A leucine on a helix of the target, a DUF2007 domain-containing protein from Aquirufa, offers a hydrophobic foothold between an aspartate and a glutamate. The binder facing it is a nanobody. All structures and outcomes here are computed, with binding predicted from modelled interfaces rather than measured.

Target sequence: MIKDWVLLGTSENGIDLEMQKSMLSESYEIPAIVVNKKISPYNLGVFELYVHQNHIDQAKLAIVETKN

Starting nanobody: ELQLVESGGGLVQAGGSLTVSCAASGRTFGLGSAGWSRQAPGKERELVAGINRGGGTEYADTVKGRFTISRDNAKNTLYLQMNSLKPEDTAMYYCAALVRDPTGKWPFYWGQGTQVTVSG

Modelled complex:
Amino acid sequence: MIKDWVLLGTSENGIDLEMQKSMLSESYEIPAIVVNKKISPYNLGVFELYVHQNHIDQAKLAIVETKN
Amino acid sequence: ELQLVESGGGLVQAGGSLTVSCAASGRTFGLGSAGWSRQAPGKERELVAGINRGGGTEYADTVKGRFTISRDNAKNTLYLQMNSLKPEDTAMYYCAALVRDPTGKWPFYWGQGTQVTVSG
Repeated sequence: MIKDWVLLGTSENGIDLEMQKSMLSESYEIPAIVVNKKISPYNLGVFELYVHQNHIDQAKLAIVETKN
Repeated sequence: ELQLVESGGGLVQAGGSLTVSCAASGRTFGLGSAGWSRQAPGKERELVAGINRGGGTEYADTVKGRFTISRDNAKNTLYLQMNSLKPEDTAMYYCAALVRDPTGKWPFYWGQGTQVTVSG
């Protein structure tokens, strides 16, 4: 757990979260980070997407905006 | 600029229903997503419902099945229908919006809040 940063989501596919990170930072000016929690070489675990707690509602609405 | 004003809060008995409204002025809601966030004293803010430009909705697990978000773009108004209310739903309810501006940026807006109190 990174202090003051809250989990937005997880995925087994890191590309999906890197796209969300890029969307948040580039389109919405919300800094985000993707953390790889997979254990190599077994490829177990997930990727995690985080934003600072001050941006959590803004980031959640941005994700809602991008859904179909 | 987009201004958001909530209304419709009040005191309601447990098990009851209440609709809160958010009137937007200055610009249209239709250019982005909007939602309802709530905060009770001593608790963290929680986004309970959101709606996007296409009408897609998302709900927090704590309210799923009981709350319904909707938006009337012609009236520039956001609604939250709250059913089967519980005392733990007691909170200040804030309208929030993320709406694209003419420069292509996405400013974030909040209203002043409307208090919902569930007794019983």

That leucine is the target's Leu61, flanked by Asp57 and Glu65. Mutations are always in the binder, whose three binding loops are CDR1 to CDR3. Numbering is sequential along each chain.

## Trial 1

Does S33R+N52R gain or lose affinity?

Result: It loses a great deal of predicted affinity. The binder's Ser33 (CDR1) and Asn52 (CDR2) hydrogen-bond to the target backbone, at Leu61 and at Val64 and Lys67 respectively. Two arginines probably cannot fit so close, and no reliable complex emerges.

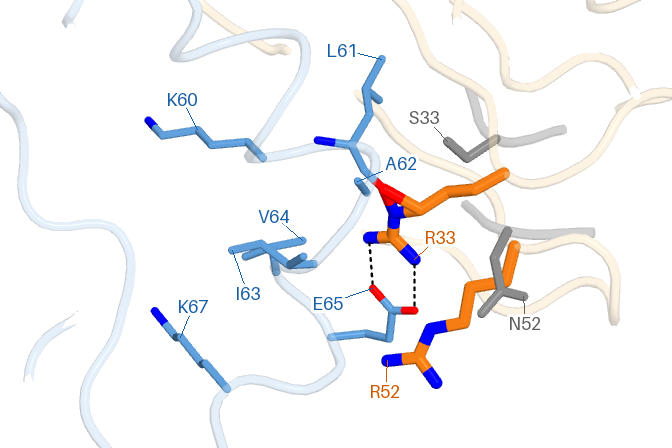
S33R+N52R near target Leu61, Val64 and Glu65, with old side chains gray, new ones orange and target residues blue. Dashes in these pictures mark polar contacts in a single prediction; the discussion ignores those that don't recur across predictions.

## Trial 2

How should G32P rank against the running best?

Result: Below it in predicted binding. Gly32 in CDR1 only grazes target Glu65. The variant cannot be placed with confidence, perhaps because proline restricts the loop's shape.

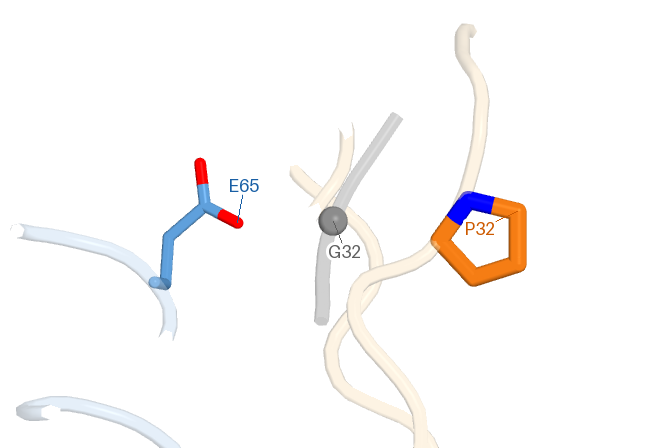
G32P beside target Glu65.

## Trial 3

Is there any binding benefit from G35K+F108R?

Result: None; it is a large predicted liability. Gly35 (CDR1) lies near target Leu61, while Phe108 (CDR3) rests against target Asp57, Gln58 and Leu61. Two charges probably suit that leucine poorly, and the variant's placement is uncertain.

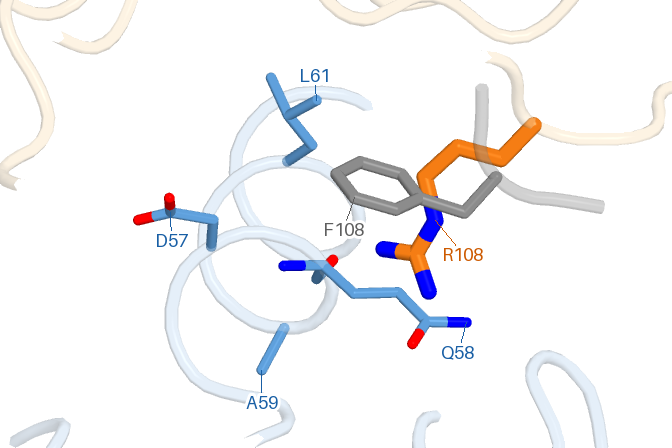
F108R overlaid on the earlier pose, near target Asp57, Gln58 and Leu61.

## Trial 4

Does L98V raise or lower affinity?

Result: Predicted affinity falls. Leu98 in CDR3 contacts target Tyr28, Leu61 and Ala62. Valine trades Ala62 for Gln58, and binder Ser33 shifts a hydrogen bond from the target's Leu61 backbone to Glu65. The shorter side chain may fill this patch less well.

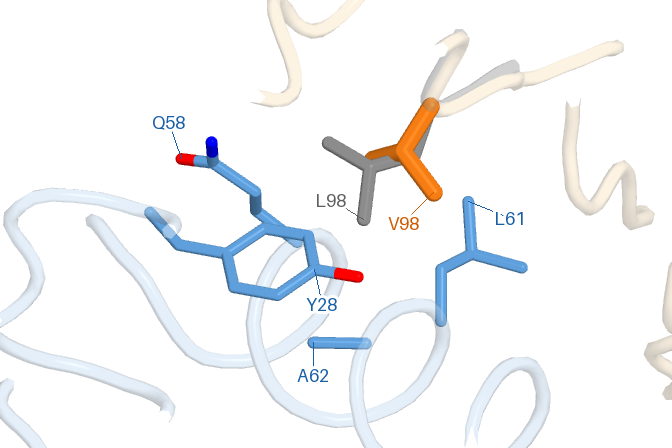
L98V among target Tyr28, Gln58, Leu61 and Ala62.

## Trial 5

Where does G56A rank against the running best?

Result: Above it in predicted binding, so G56A is carried forward. In CDR2, glycine brushes only target Val64, whereas alanine also approaches Lys67 and Asn68. The backbone of binder Thr57 gains a hydrogen bond to target Lys67, suggesting a better-seated loop.

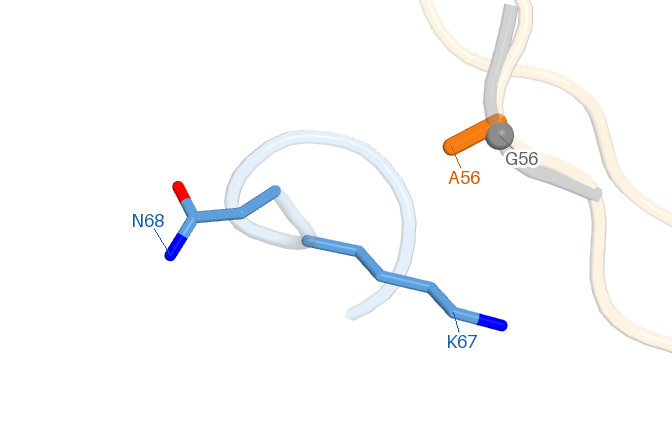
G56A beside target Lys67 and Asn68.

## Trial 6

Does G35F benefit binding?

Result: No, it is predicted to do serious harm. Even glycine at this CDR1 position lightly touches target Leu61, so a phenyl ring probably lacks room. No dependable binding arrangement is found.

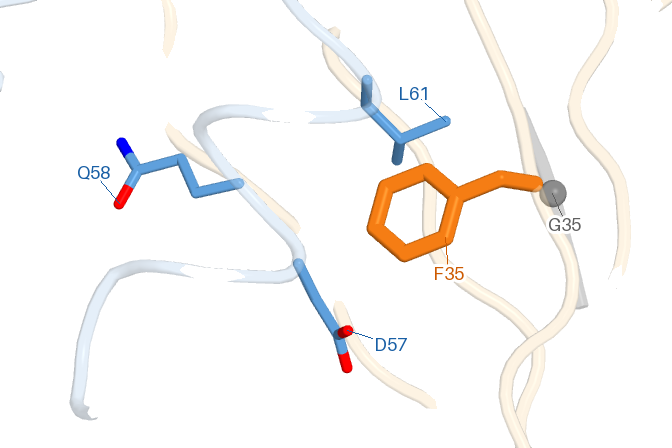
G35F overlaid on the earlier pose, near target Asp57, Gln58 and Leu61.

## Trial 7

Does W106Y gain or lose affinity?

Result: Neither; predicted affinity is about the same, and Trp106 stays in CDR3. Tyrosine keeps the contact with target Tyr28 but not Glu65, and binder Arg53 loses its salt bridge to that glutamate. A smaller aromatic ring apparently suffices.

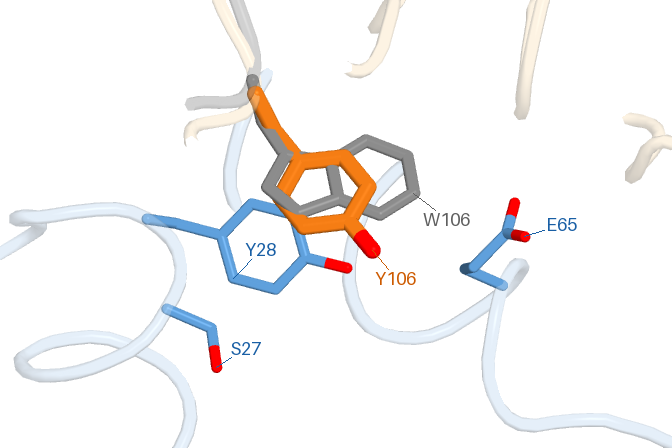
W106Y near target Ser27, Tyr28 and Glu65.

## Trial 8

How should S33D+K105R rank against the running best?

Result: Far below it in predicted binding, with no trustworthy pose. Ser33 hydrogen-bonds to target Glu65, and Lys105 (CDR3) forms a salt bridge with target Glu29. Arginine preserves the positive charge, so aspartate beside glutamate is the likelier problem, though neither mutation is tested alone.

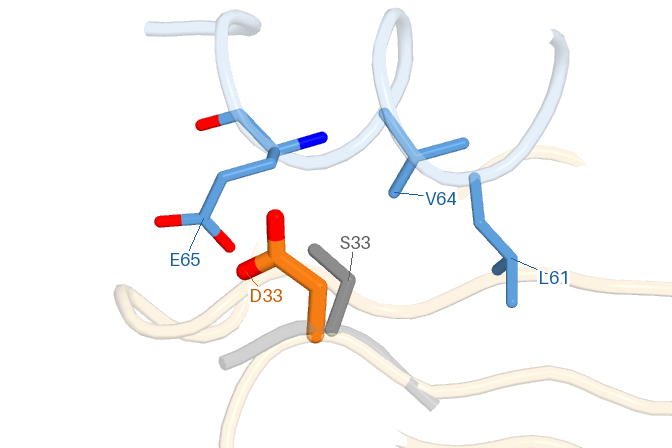
S33D overlaid on the earlier pose, near target Leu61, Val64 and Glu65.

## Trial 9

Is there any binding benefit from S33Y+R53T?

Result: None; the predicted cost is large. Ser33 and Arg53 (CDR2) both hold target Glu65. Tyrosine may crowd the helix, and threonine cannot replace arginine's salt bridge, but the modelled complex is too uncertain to show either effect.

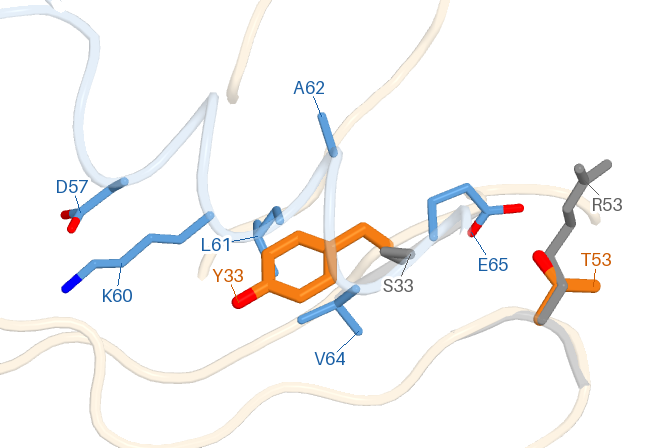
S33Y+R53T overlaid on the earlier pose, near target Leu61, Val64 and Glu65.

## Trial 10

Does N52Y raise or lower affinity?

Result: Predicted affinity drops sharply. The compact Asn52 hydrogen-bonds to the target backbone at Val64 and Lys67. A bulky ring probably cannot reproduce that geometry, and the variant finds no convincing position.

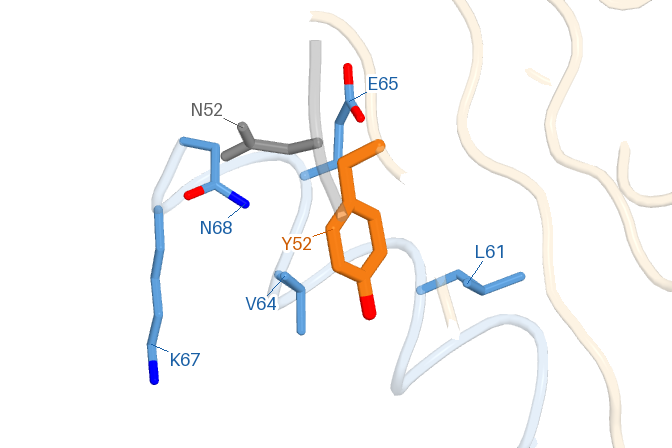
N52Y near target Val64, Glu65 and Lys67.

## Trial 11

Where does N52Y+E58D rank against the running best?

Result: Far below it in predicted binding, again without a reliable complex. The binder's Glu58 (CDR2) forms a salt bridge with target Lys67. Since N52Y alone is already very damaging, the effect of shortening this acid is unknown.

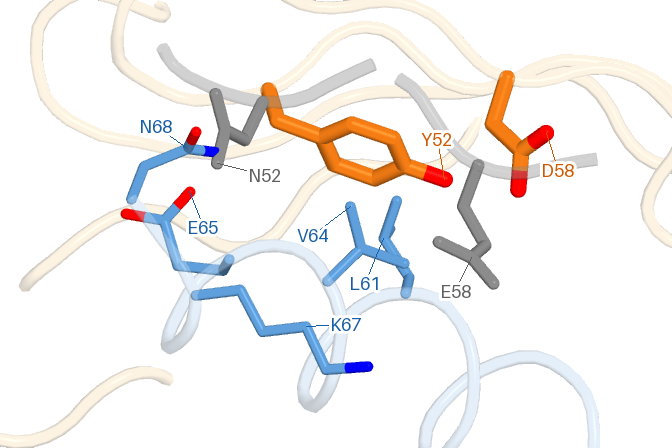
N52Y+E58D near target Val64, Lys67 and Asn68.

## Trial 12

Does S33H benefit binding?

Result: No, it is a severe predicted liability. Serine sits tightly against target Glu65, bonding to its backbone and side chain. Histidine alone leaves the pose unresolved, suggesting too little space for a ring.

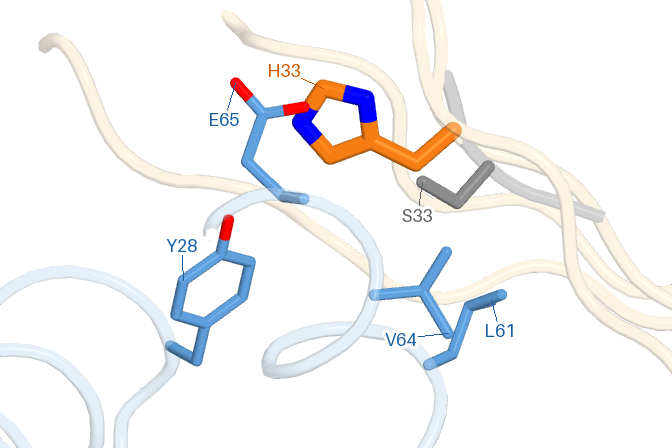
S33H among target Tyr28, Leu61, Val64 and Glu65.

## Trial 13

Does A56D+L98T gain or lose affinity?

Result: It loses heavily in predicted affinity. Thr98 keeps target Leu61 but gives up Tyr28 and Ala62, while Asp56 loses alanine's light touch on target Val64. New hydrogen bonds to the target backbone at Glu26 and Ser27 apparently cannot offset thinner packing and a charge that forms no salt bridge.

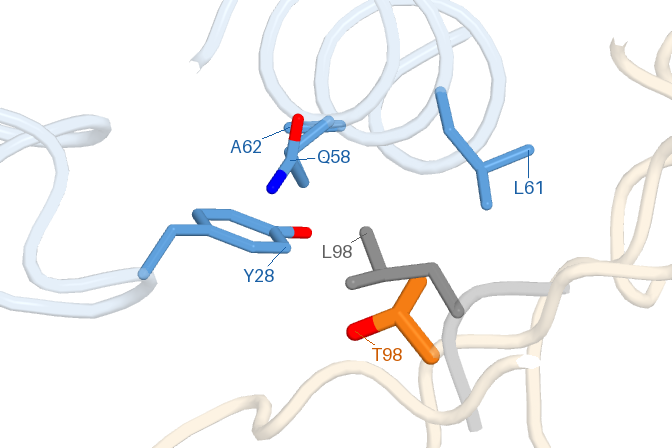
L98T among target Tyr28, Gln58, Leu61 and Ala62.

## Trial 14

How should A96M+L98T rank against the running best?

Result: Above it in predicted binding, and both mutations are kept. In CDR3, Ala96 scarcely reaches target Leu61, whereas methionine lies against Asp57, Gln58 and Leu61. Thr98 retains only target Tyr28. Methionine's flexible, nonpolar chain plausibly covers the surface that Leu98 vacates, although neither mutation is isolated.

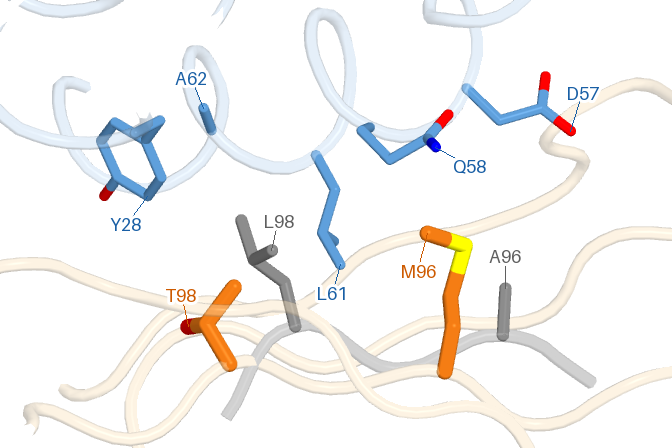
A96M+L98T near target Tyr28, Asp57, Gln58 and Leu61.

## Trial 15

Is there any binding benefit from S33G+F108Y?

Result: None; predicted binding is much weaker. Gly33 loses serine's packing against target Leu61. Tyr108 adds hydrogen bonds to the target backbone at Gln58 and Ala62 but loses phenylalanine's contact with target Ile30. A looser loop or a poorly accommodated hydroxyl could be responsible.

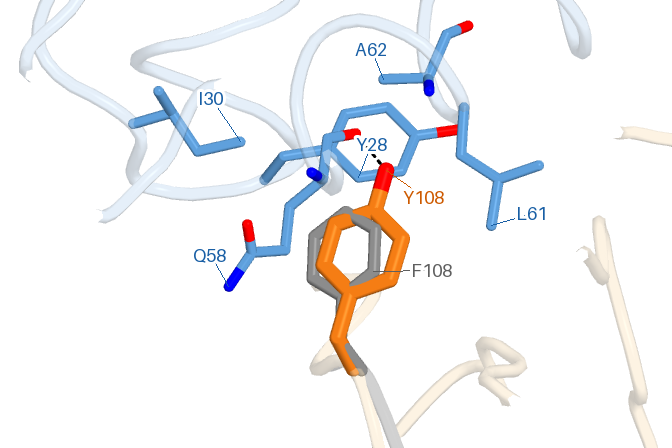
F108Y among target Tyr28, Ile30, Gln58, Leu61 and Ala62.

## Trial 16

Does S33A raise or lower affinity?

Result: Neither; predicted affinity hardly moves, and Ser33 stays. Alanine still touches target Leu61 and bonds to target Glu65 through its own backbone. Small size seems to matter more here than the hydroxyl.

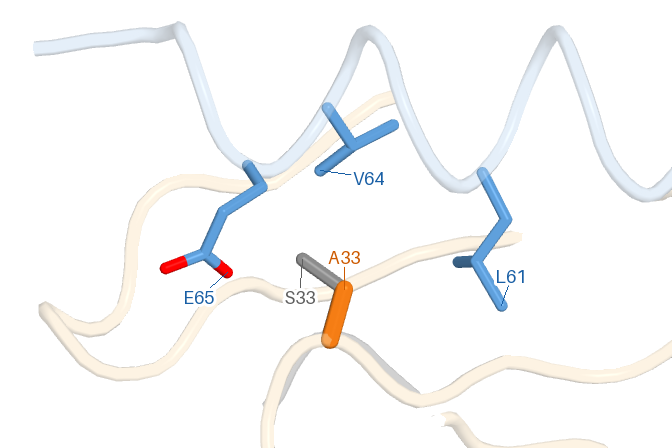
S33A near target Leu61, Val64 and Glu65.

## Trial 17

Where does A34M+A56W rank against the running best?

Result: Above it in predicted binding, so both mutations are carried forward. Ala56 contacts target Lys67, whereas tryptophan spreads across Val64, Lys67 and Asn68. Position 34 in CDR1 only skims target Leu61 either way. The broad ring may outweigh the loss of salt bridges from binder Arg53 and Glu58, but Met34 could also contribute.

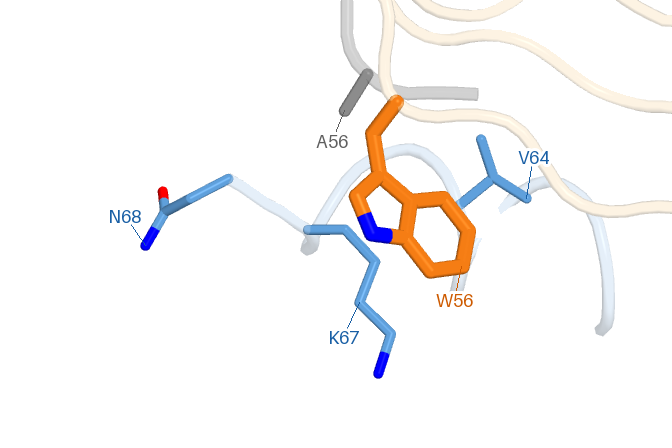
A56W beside target Val64, Lys67 and Asn68.

## Trial 18

Does G35P benefit binding?

Result: No, it carries a large predicted penalty, and no credible pose emerges. Glycine's faint contact with target Leu61 does not explain this; proline may distort the binder's backbone or crowd the helix.

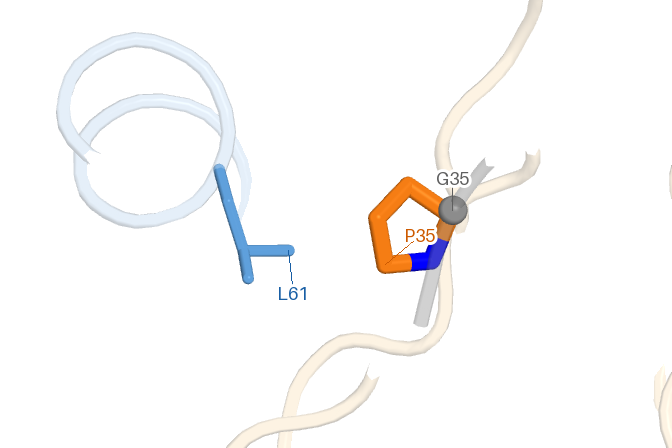
G35P beside target Leu61.

## What this target wants

The overall best is the trial 17 design, which carries A34M+G56W+A96M+L98T and is predicted to bind far better than the start.

Final sequence: ELQLVESGGGLVQAGGSLTVSCAASGRTFGLGSMGWSRQAPGKERELVAGINRGGWTEYADTVKGRFTISRDNAKNTLYLQMNSLKPEDTAMYYCMATVRDPTGKWPFYWGQGTQVTVSG

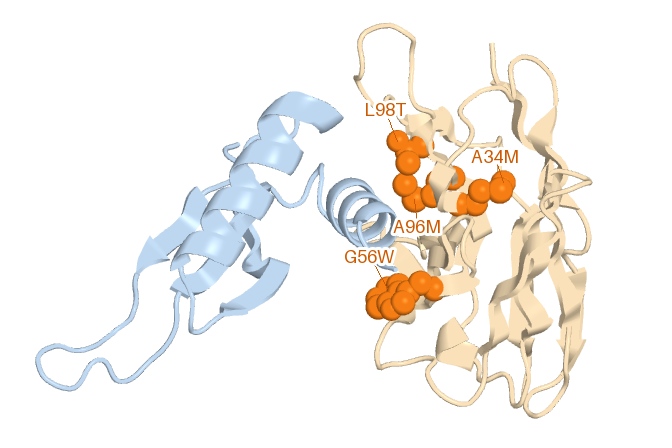
The final complex, with the target pale blue, the binder pale orange and side chains that differ from the start as orange spheres.

The predictions favor nonpolar cover for target Leu61, supplied by binder Met96 and Phe108, and an aromatic at binder position 106 against target Tyr28. They also favor the design with Trp56 lying across the target's Val64, Lys67 and Asn68. Met96 and Trp56 each arrive with a second mutation, so their individual roles remain inferences.

Around this core, compact polar contacts hold the modelled interface together. Binder Asn52 bonds to the target backbone, and serine or alanine at position 33 fits against target Glu65. Framework residues Ser37 and Arg45, never varied here, engage target Asp57.

The predictions disfavor bulky replacements at binder positions 33 and 52, every tested replacement of Gly35, proline at 32, and shortening Leu98 to valine. Charges introduced at 33, 56 or 108 also fare badly, though they are tested only in pairs of mutations.